Side-chain changes in a minibinder against DinB

The target was the damage-inducible protein DinB from Armatimonadota.

Target sequence: MDLRSAILQGFDYDQWANTKWVANLGQFRDMLRAQEILEHILFAHKTWLSRCGIDWSQAQFDVPLADLFGASNDLWRAVITDQQLTARVTYETSNGSEHRNTLEEIARHVLLHGAYHRGQLRGLIELEGGRAFPETDFIFFLREFGD

Starting minibinder: GLPPMSKEEALDYVERWFGYVNYDSEPDPEFYEAVENGDLIKSVELLAELFKKHNLGPGDVHVQRVLEVIAASGDEEALEILESI

Co-folded model of the target and the binder:
């Protein structure tokens, strides 16, 4: 599998995993906290798309969160398909510091960032004493969709 | 609509969202001083500035979630600040 195909598969996984967690929001006692973690994953999608020159400015507050993840992952798949993975993206962080990364580094960050925060969701359910949660580790995606 | 929230609960939520938006940058001492002082108004002012830097407005789910929390806290002044972006 070449790098472009691996990153595209990563965004298919990211959408699948986030969608499963959205579908299970009702299992959390602190549903507001769980929702904010998912919304932070979405924020990273939006912020890094903007840094890559893709403005996602449509009104979003009355759109189901799963559909917002669908839209953000469609944009990421389009960017990864259409652009050079070695292209350098210059961006500023909130404090004005300038940084540079390749498109593929940024894409891998977005995917790893999502996995990091889904680990928080699992931790939150476990702290609440819950035992029923979606299994969203990457190997489960591969077993379901990897023929 | 969220159930009523205390000022302390709303401040905790504002602090978390500031961290989420500022996650790849150095901590902001002015913001954390406002939080330490229990100053919801100042904390929301600084979060609103951060939202504007990231081109986040009332149409974004991220801003709407904070608006819901501030409304549930009953702080009309903090709500007006955030609604004005």
């Amino acid at each position: 599998m070449d790098l472009r195909s691996a990153i595209l598969q990563g965004f298919d996984y990211d959408q699948w995993a986030n969608t499963k967690w959205v579908a299970n929001l009702g299992q959390f006692r602190d549903m507001l906290r769980a929702q904010e973690i998912l919304e932070h994953i979405l924020f990273a999608h939006k912020t890094w798309l903007s840094r890559c020159g893709i403005d996602w400015s449509q009104a979003q507050f009355d759109v189901p969160l799963a559909d917002l993840f669908g839209a953000s992952n469609d944009l990421w798949r389009a960017v990864i398909t259409d652009q050079q993975l070695t292209a350098r993206v210059t961006y500023e962080t909130s404090n004005g510091s300038e940084h540079r990364n390749t498109l593929e580094e940024i894409a891998r960050h977005v995917l790893l960032h999502g996995a990091y925060h889904r680990g928080q969701l699992r931790g939150l359910i476990e702290l609440e004493g819950g035992r029923a949660f979606p299994e969203t580790d990457f190997i489960f995606f591969l077993r379901e969709f990897g023929d | 609509g969220l159930p009523p929230m205390s000022k302390e609960e709303a401040l905790d939520y504002v602090e978390r969202w500031f961290g989420y938006v500022n996650y790849d940058s150095e901590p902001d001492p002015e913001f954390y001083e406002a939080v330490e002082n229990g100053d919801l108004i100042k904390s929301v002012e600084l979060l609103a500035e951060l939202f504007k830097k990231h081109n986040l407005g009332p149409g974004d789910v991220h801003v709407q979630r904070v608006l819901e929390v501030i409304a549930a806290s009953g702080d009309e002044e903090a709500l007006e600040i955030l609604e004005s972006i």

All structures and binding outcomes described here were predicted computationally, and none was measured.

The first variant, E26R/D60P, ranked far worse than its parent, the starting design. In the parent, binder loop residue Asp60 formed a salt bridge with target Lys46, while binder Glu26 only grazed target Asn95. The variant could not be placed on the target with confidence. Proline removes a charge and constrains the backbone, which may have mattered, but its effect could not be separated from the charge reversal at position 26.

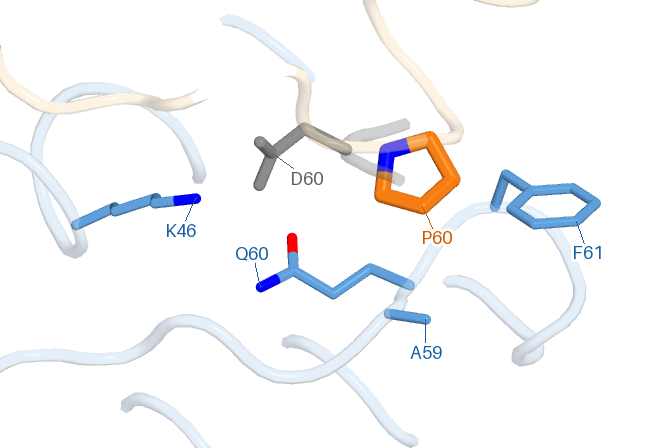
D60P laid onto the parent's pose near target Lys46 and Phe61, with the old side chain in gray, the new one in orange and target residues in blue. Each close-up shows one of several predicted models, with close polar atoms joined by dashes; only those that persist from model to model count as bonds in the text.

D24Y/H54K was computed to be strongly unfavorable. Binder loop residue Asp24 had paired with target Arg51, and His54, in the binder's third helix, had rested against target Phe43 while hydrogen bonding to target Ser94. No reliable binding mode emerged for the variant, so the fate of these contacts was unknown.

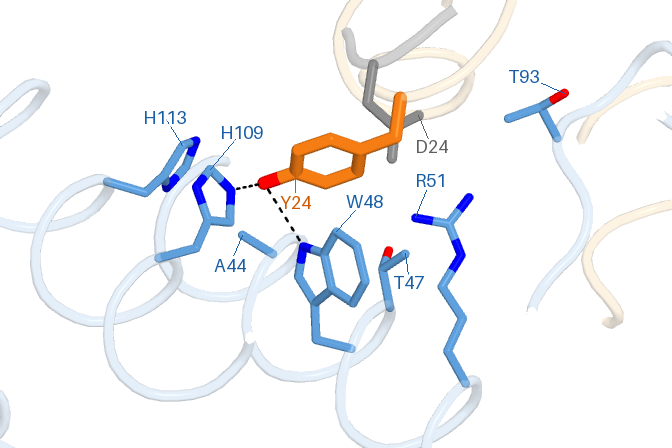
D24Y beside target Trp48, Arg51 and Thr93.

With D60E, predicted affinity was essentially unchanged, and the parent was kept. The longer glutamate preserved the salt bridge to target Lys46, suggesting that this pairing tolerated some extra reach. Elsewhere, binder Tyr20 lost its hydrogen bond to target Arg33.

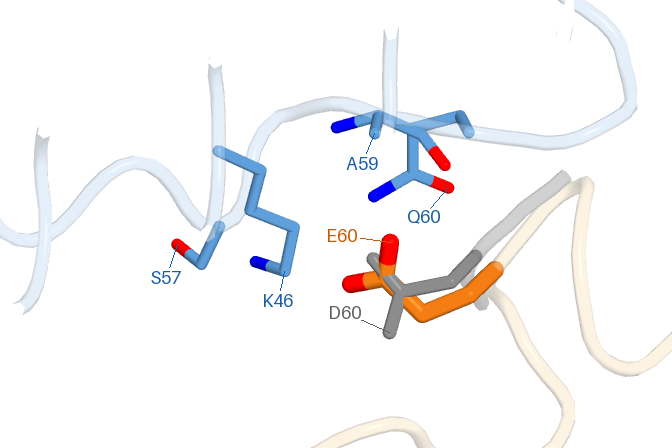
D60E with target Lys46, Ala59 and Gln60.

S25L gave a much lower predicted affinity. Binder Ser25 lay in a loop, only lightly touching target Thr93, Ser94 and Asn95, and the leucine variant yielded no dependable complex. Such faint contacts did not explain the size of the drop, although a bulky nonpolar group may have been hard to accommodate beside this polar stretch.

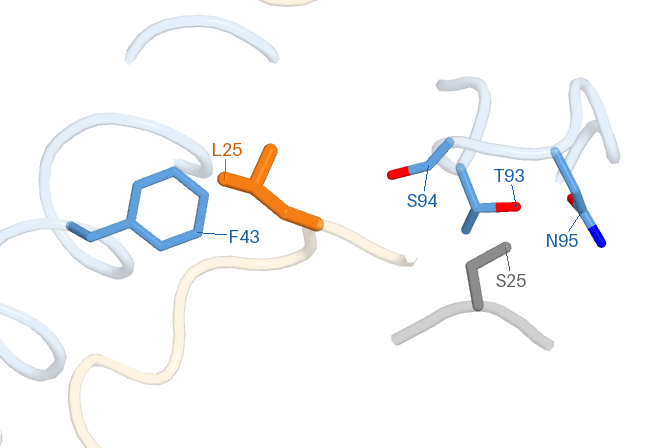
S25L superimposed on the parent's pose, next to target Thr93, Ser94 and Asn95.

D60Q ranked level with the parent and was not adopted. The neutral glutamine gave up the salt bridge to target Lys46 and lay against target Ala59 instead. The charge therefore appeared dispensable, making its loss alone an unlikely explanation for the E26R/D60P result.

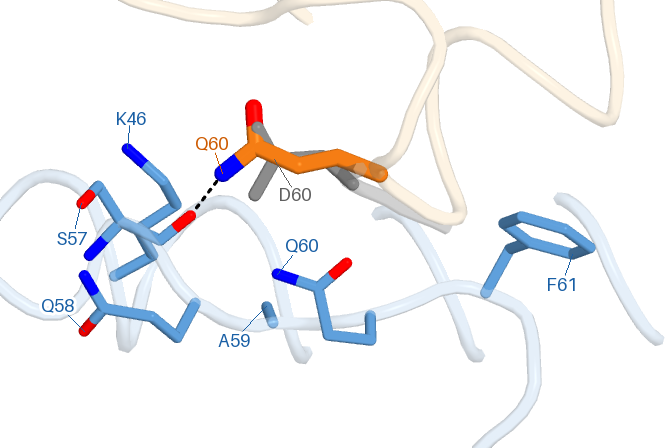
D60Q among target Lys46, Gln58 and Ala59.

For Y20W/Y23H, predicted affinity was lower. In the binder's first helix, Trp20 kept tyrosine's contact with target Glu36 and His40 and reached target His117, but lacked the hydrogen bonds to Arg33 and His40. Binder loop residue Tyr23 had nestled among target His40, Phe43 and His113, hydrogen bonding to target Trp48 and His109, whereas the shorter His23 merely brushed His40. Vacating that site was a plausible cause, though neither change was tested alone.

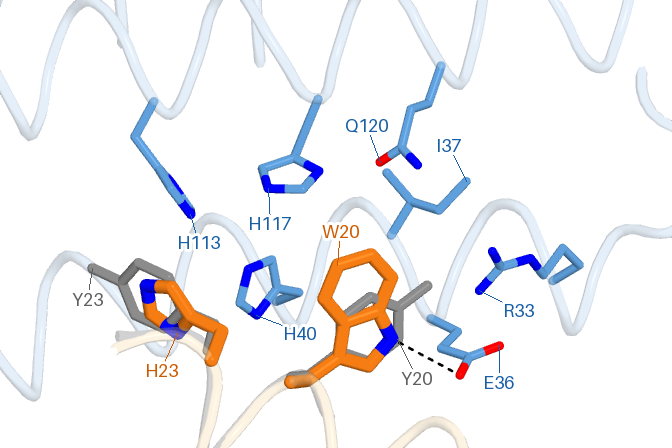
Y20W/Y23H with target Glu36, His40, His113 and His117.

D24Y on its own was computed to be neutral, leaving the parent in place. The tyrosine made no lasting target contact in place of the salt bridge to Arg51. Binder Asn22 also lost its hydrogen bond to target Ser94, and binder Tyr23 its contacts with target Phe43 and Trp48. This tolerance suggested that the earlier D24Y/H54K penalty came from Lys54 or from the combination.

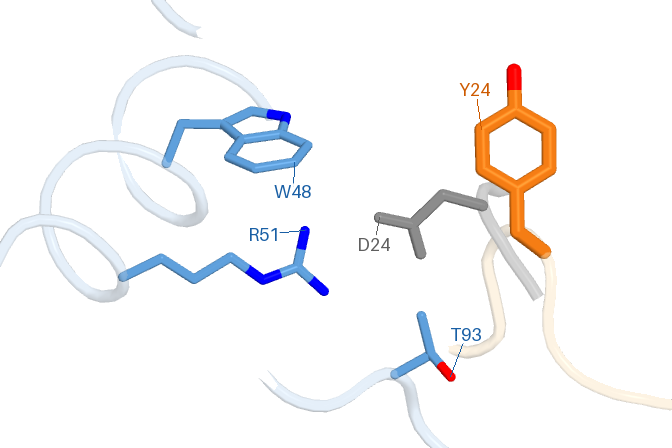
D24Y near target Trp48, Arg51 and Thr93.

W17H/V61W made no appreciable difference to the ranking and was not carried forward. In the binder's first helix, the smaller His17 still touched target Glu36 but no longer Glu39. In the fourth helix, Trp61 retained valine's packing against target Glu39 and Phe61 and exchanged target Leu68 for Gln60. Either both changes were tolerated or their effects offset each other.

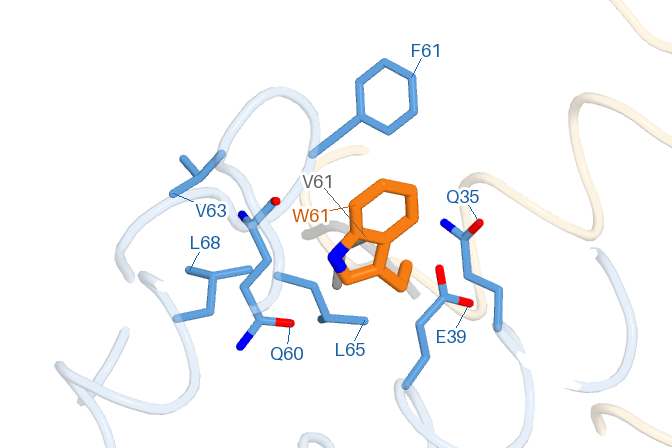
V61W with target Glu39, Gln60, Phe61 and Leu68.

The D24L/N55L variant ranked worse. Binder Leu24 lost the salt bridge to target Arg51 and only skimmed target Thr93, while loop position 55 went from a marginal contact with target Lys46 to no persistent contact. Binder Tyr23 and His54 both came away from target Phe43. The leucines seemed to add nonpolar surface without useful packing, but their separate effects were unresolved.

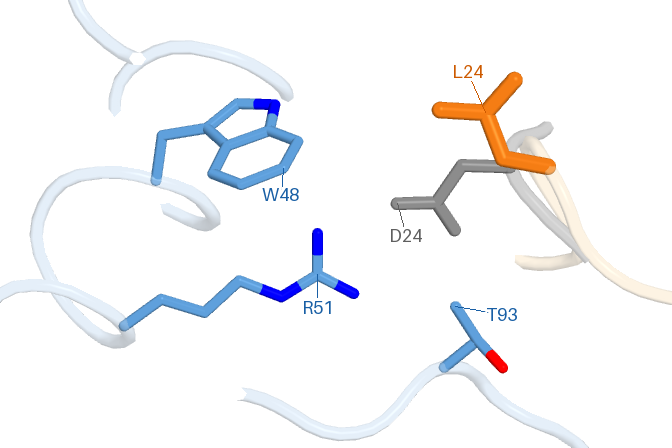
D24L alongside target Trp48, Arg51 and Thr93.

Predicted affinity for R16N/D24W was far lower. Arg16, in the binder's first helix, had formed a salt bridge with target Glu36, despite lying close to the like charge of target Arg33. The changes removed the binder charges behind this bridge and the one to target Arg51, and no trustworthy pose was obtained. Since Asp24 had been replaceable by tyrosine, the loss of Arg16 or the bulk of tryptophan may have contributed.

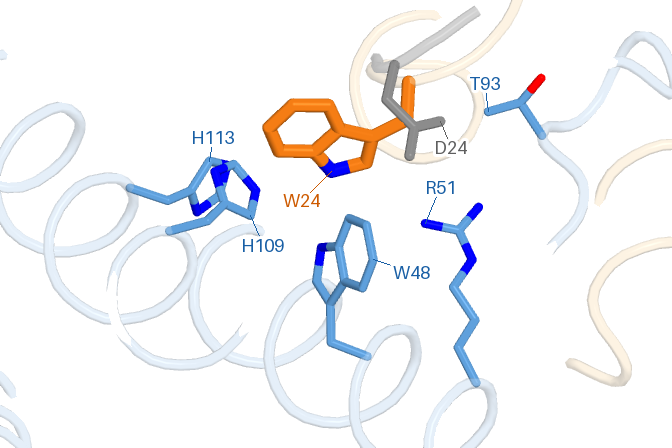
D24W laid onto the parent's pose, with target Trp48, Arg51 and His109.

H62Q ranked far better and became the new parent. His62, in the binder's fourth helix, had packed against target Glu39, Leu42 and Phe43 and hydrogen bonded to the backbone of Glu39 and Phe43. Glutamine kept the Glu39 backbone bond and the packing against Glu39 and Phe43, and added a hydrogen bond to target Gln58. Binder Asp60 also bonded to Gln58, binder His54 bonded to target Thr47, and binder Trp17 reached target His40, while binder Gly59 and Gln64 lost contacts with target Phe61. A flexible amide that both donates and accepts hydrogen bonds may have linked the target's helix and loop more comfortably than the rigid ring.

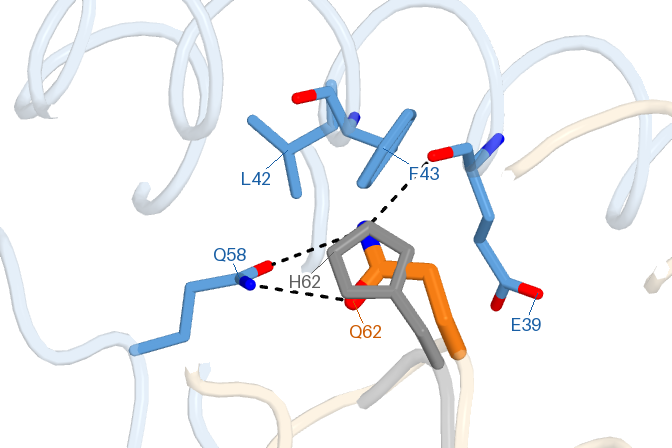
H62Q with target Glu39, Leu42, Phe43 and Gln58.

On this new background, K53E left predicted affinity about the same and was set aside. Lys53, in the binder's third helix, had hydrogen bonded to the backbone of target Ser94, which glutamate scarcely touched. Binder Gln64 regained contact with target Phe61, so the lost bond was perhaps either minor or compensated.

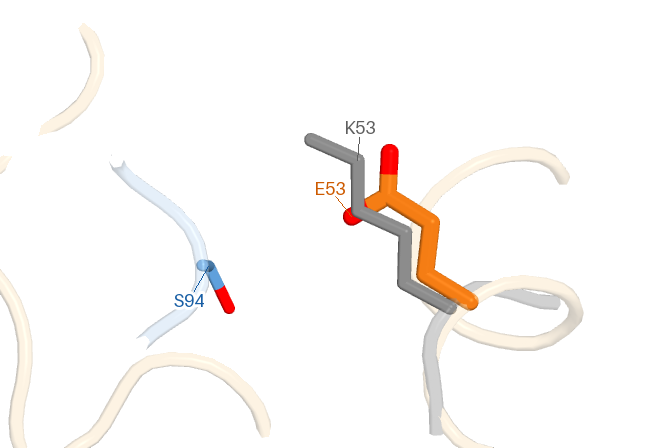
K53E next to target Ser94.

Y23L/G59H was computed to be highly unfavorable. Binder Leu23 lay against target Phe43 and Thr47 but lacked tyrosine's contacts with target His40, Trp48, His109 and His113. Binder loop position 59, previously in only glancing contact, gained packing against target Ala59 and a backbone hydrogen bond with target Phe61. Both variants that replaced Tyr23 had now ranked worse, pointing to a need for its ring and hydroxyl, although each carried a second change.

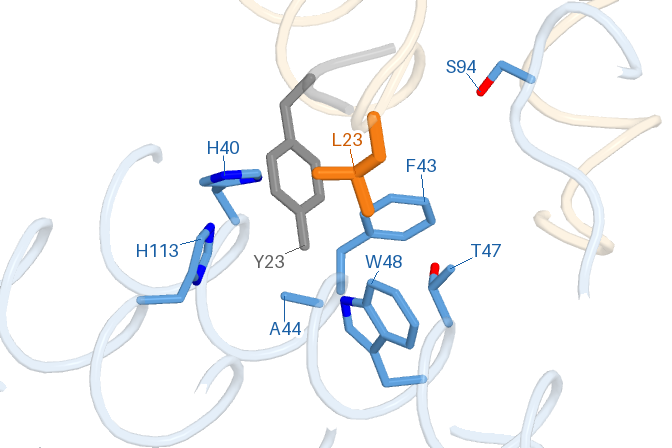
Y23L among target His40, Phe43, Thr47, Trp48 and His113.

With Y20K/H54N, predicted affinity was higher, and both changes joined Gln62 in the parent. Binder Lys20 preserved tyrosine's packing against target Glu36 and His40 and replaced the hydrogen bond to Glu36 with a salt bridge. Binder Asn54 kept histidine's contacts with target Phe43 and Ser94 but not the bond to Thr47. Nearby, binder Ser25 gained a hydrogen bond to the Ser94 backbone, while binder Asn22 lost its bond to that residue. A positive charge plausibly suited this acidic part of the target helix, but the gain could be assigned only to the pair.

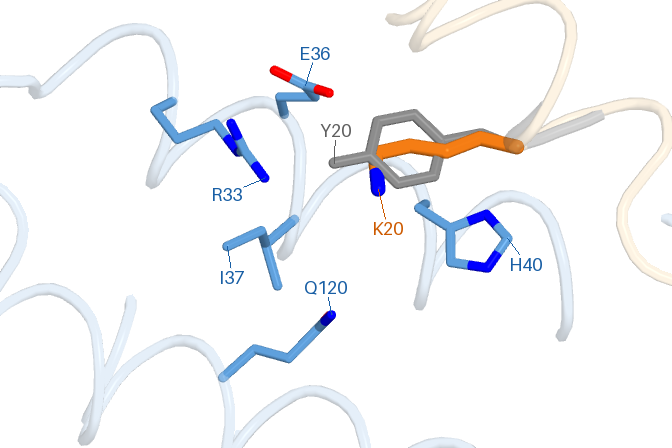
Y20K with target Arg33, Glu36 and His40.

S84K ranked about even with the parent and was not retained. Neither serine nor lysine at this position in the binder's fifth helix made a sustained contact with the target.

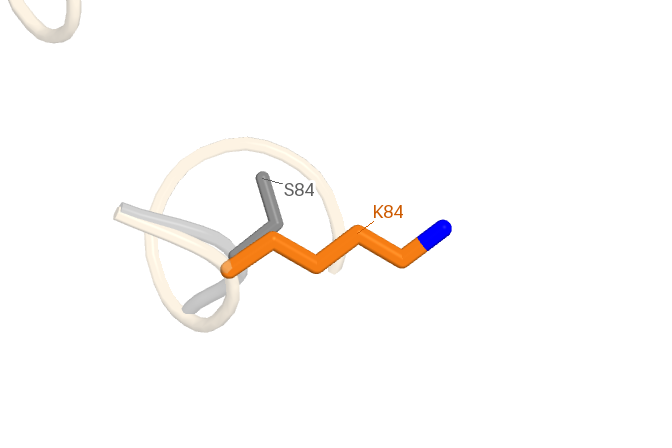
S84K, with no target residue near enough to be drawn.

The S25N/K53Y variant had a lower predicted affinity. Binder Ser25 had hydrogen bonded to target Thr93 and the Ser94 backbone and packed against Asn95, whereas asparagine held none of these contacts. Binder Tyr53 still touched Ser94 but lacked lysine's hydrogen bond, and binder Asn54 lost its bond to Ser94 as well. Disruption of this polar network was a likely cause. Together with S25L, the result suggested limited room at position 25, though Tyr53 may have shared the cost.

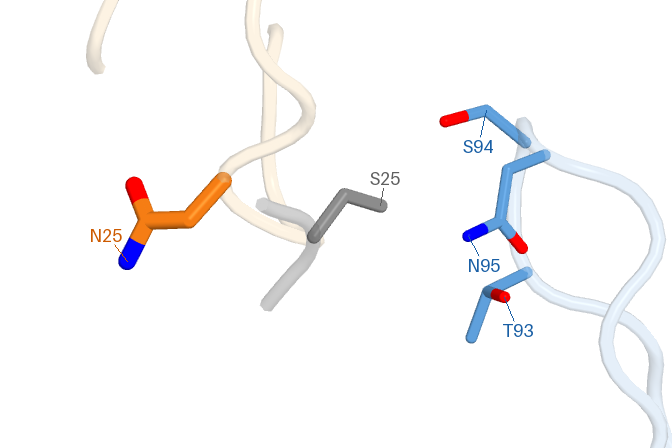
S25N beside target Thr93, Ser94 and Asn95.

The best design overall carried Y20K/H54N/H62Q. It ranked far better than the starting design, and its interface was predicted with confidence.

Final sequence: GLPPMSKEEALDYVERWFGKVNYDSEPDPEFYEAVENGDLIKSVELLAELFKKNNLGPGDVQVQRVLEVIAASGDEEALEILESI

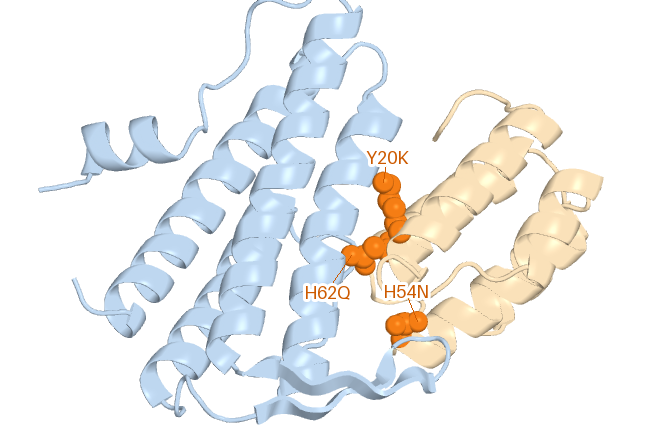
The final complex, with the target in pale blue, the binder in pale orange and the Y20K/H54N/H62Q side chains as orange spheres.

Taken together, the predictions favored a binder that met the target's acidic helix with positive side chains: Arg16 and Lys20 at target Glu36, and Arg65 at target Glu39. Binder Tyr13 and Trp17 packed along that helix, Val21 and Leu56 covered target Phe43, and Val61 lay against target Phe61. The clearest gain came from glutamine at binder position 62, linking the backbone of target Glu39 to Gln58. The models also appeared to favor tyrosine at binder position 23, reaching target Trp48 and His109, and compact polar side chains facing target Ser94, namely serine at 25 and asparagine at 54. Lys20 and Asn54 were supported only as a pair.

The predictions argued against leucine at position 25 and, less directly because the changes were paired, against asparagine there, smaller residues at 23, lysine at 54, proline at 60, leucines at 24 and 55, and replacing Arg16 together with Asp24. Single changes at binder positions 24, 53, 60 and 84 were tolerated but brought no computed gain.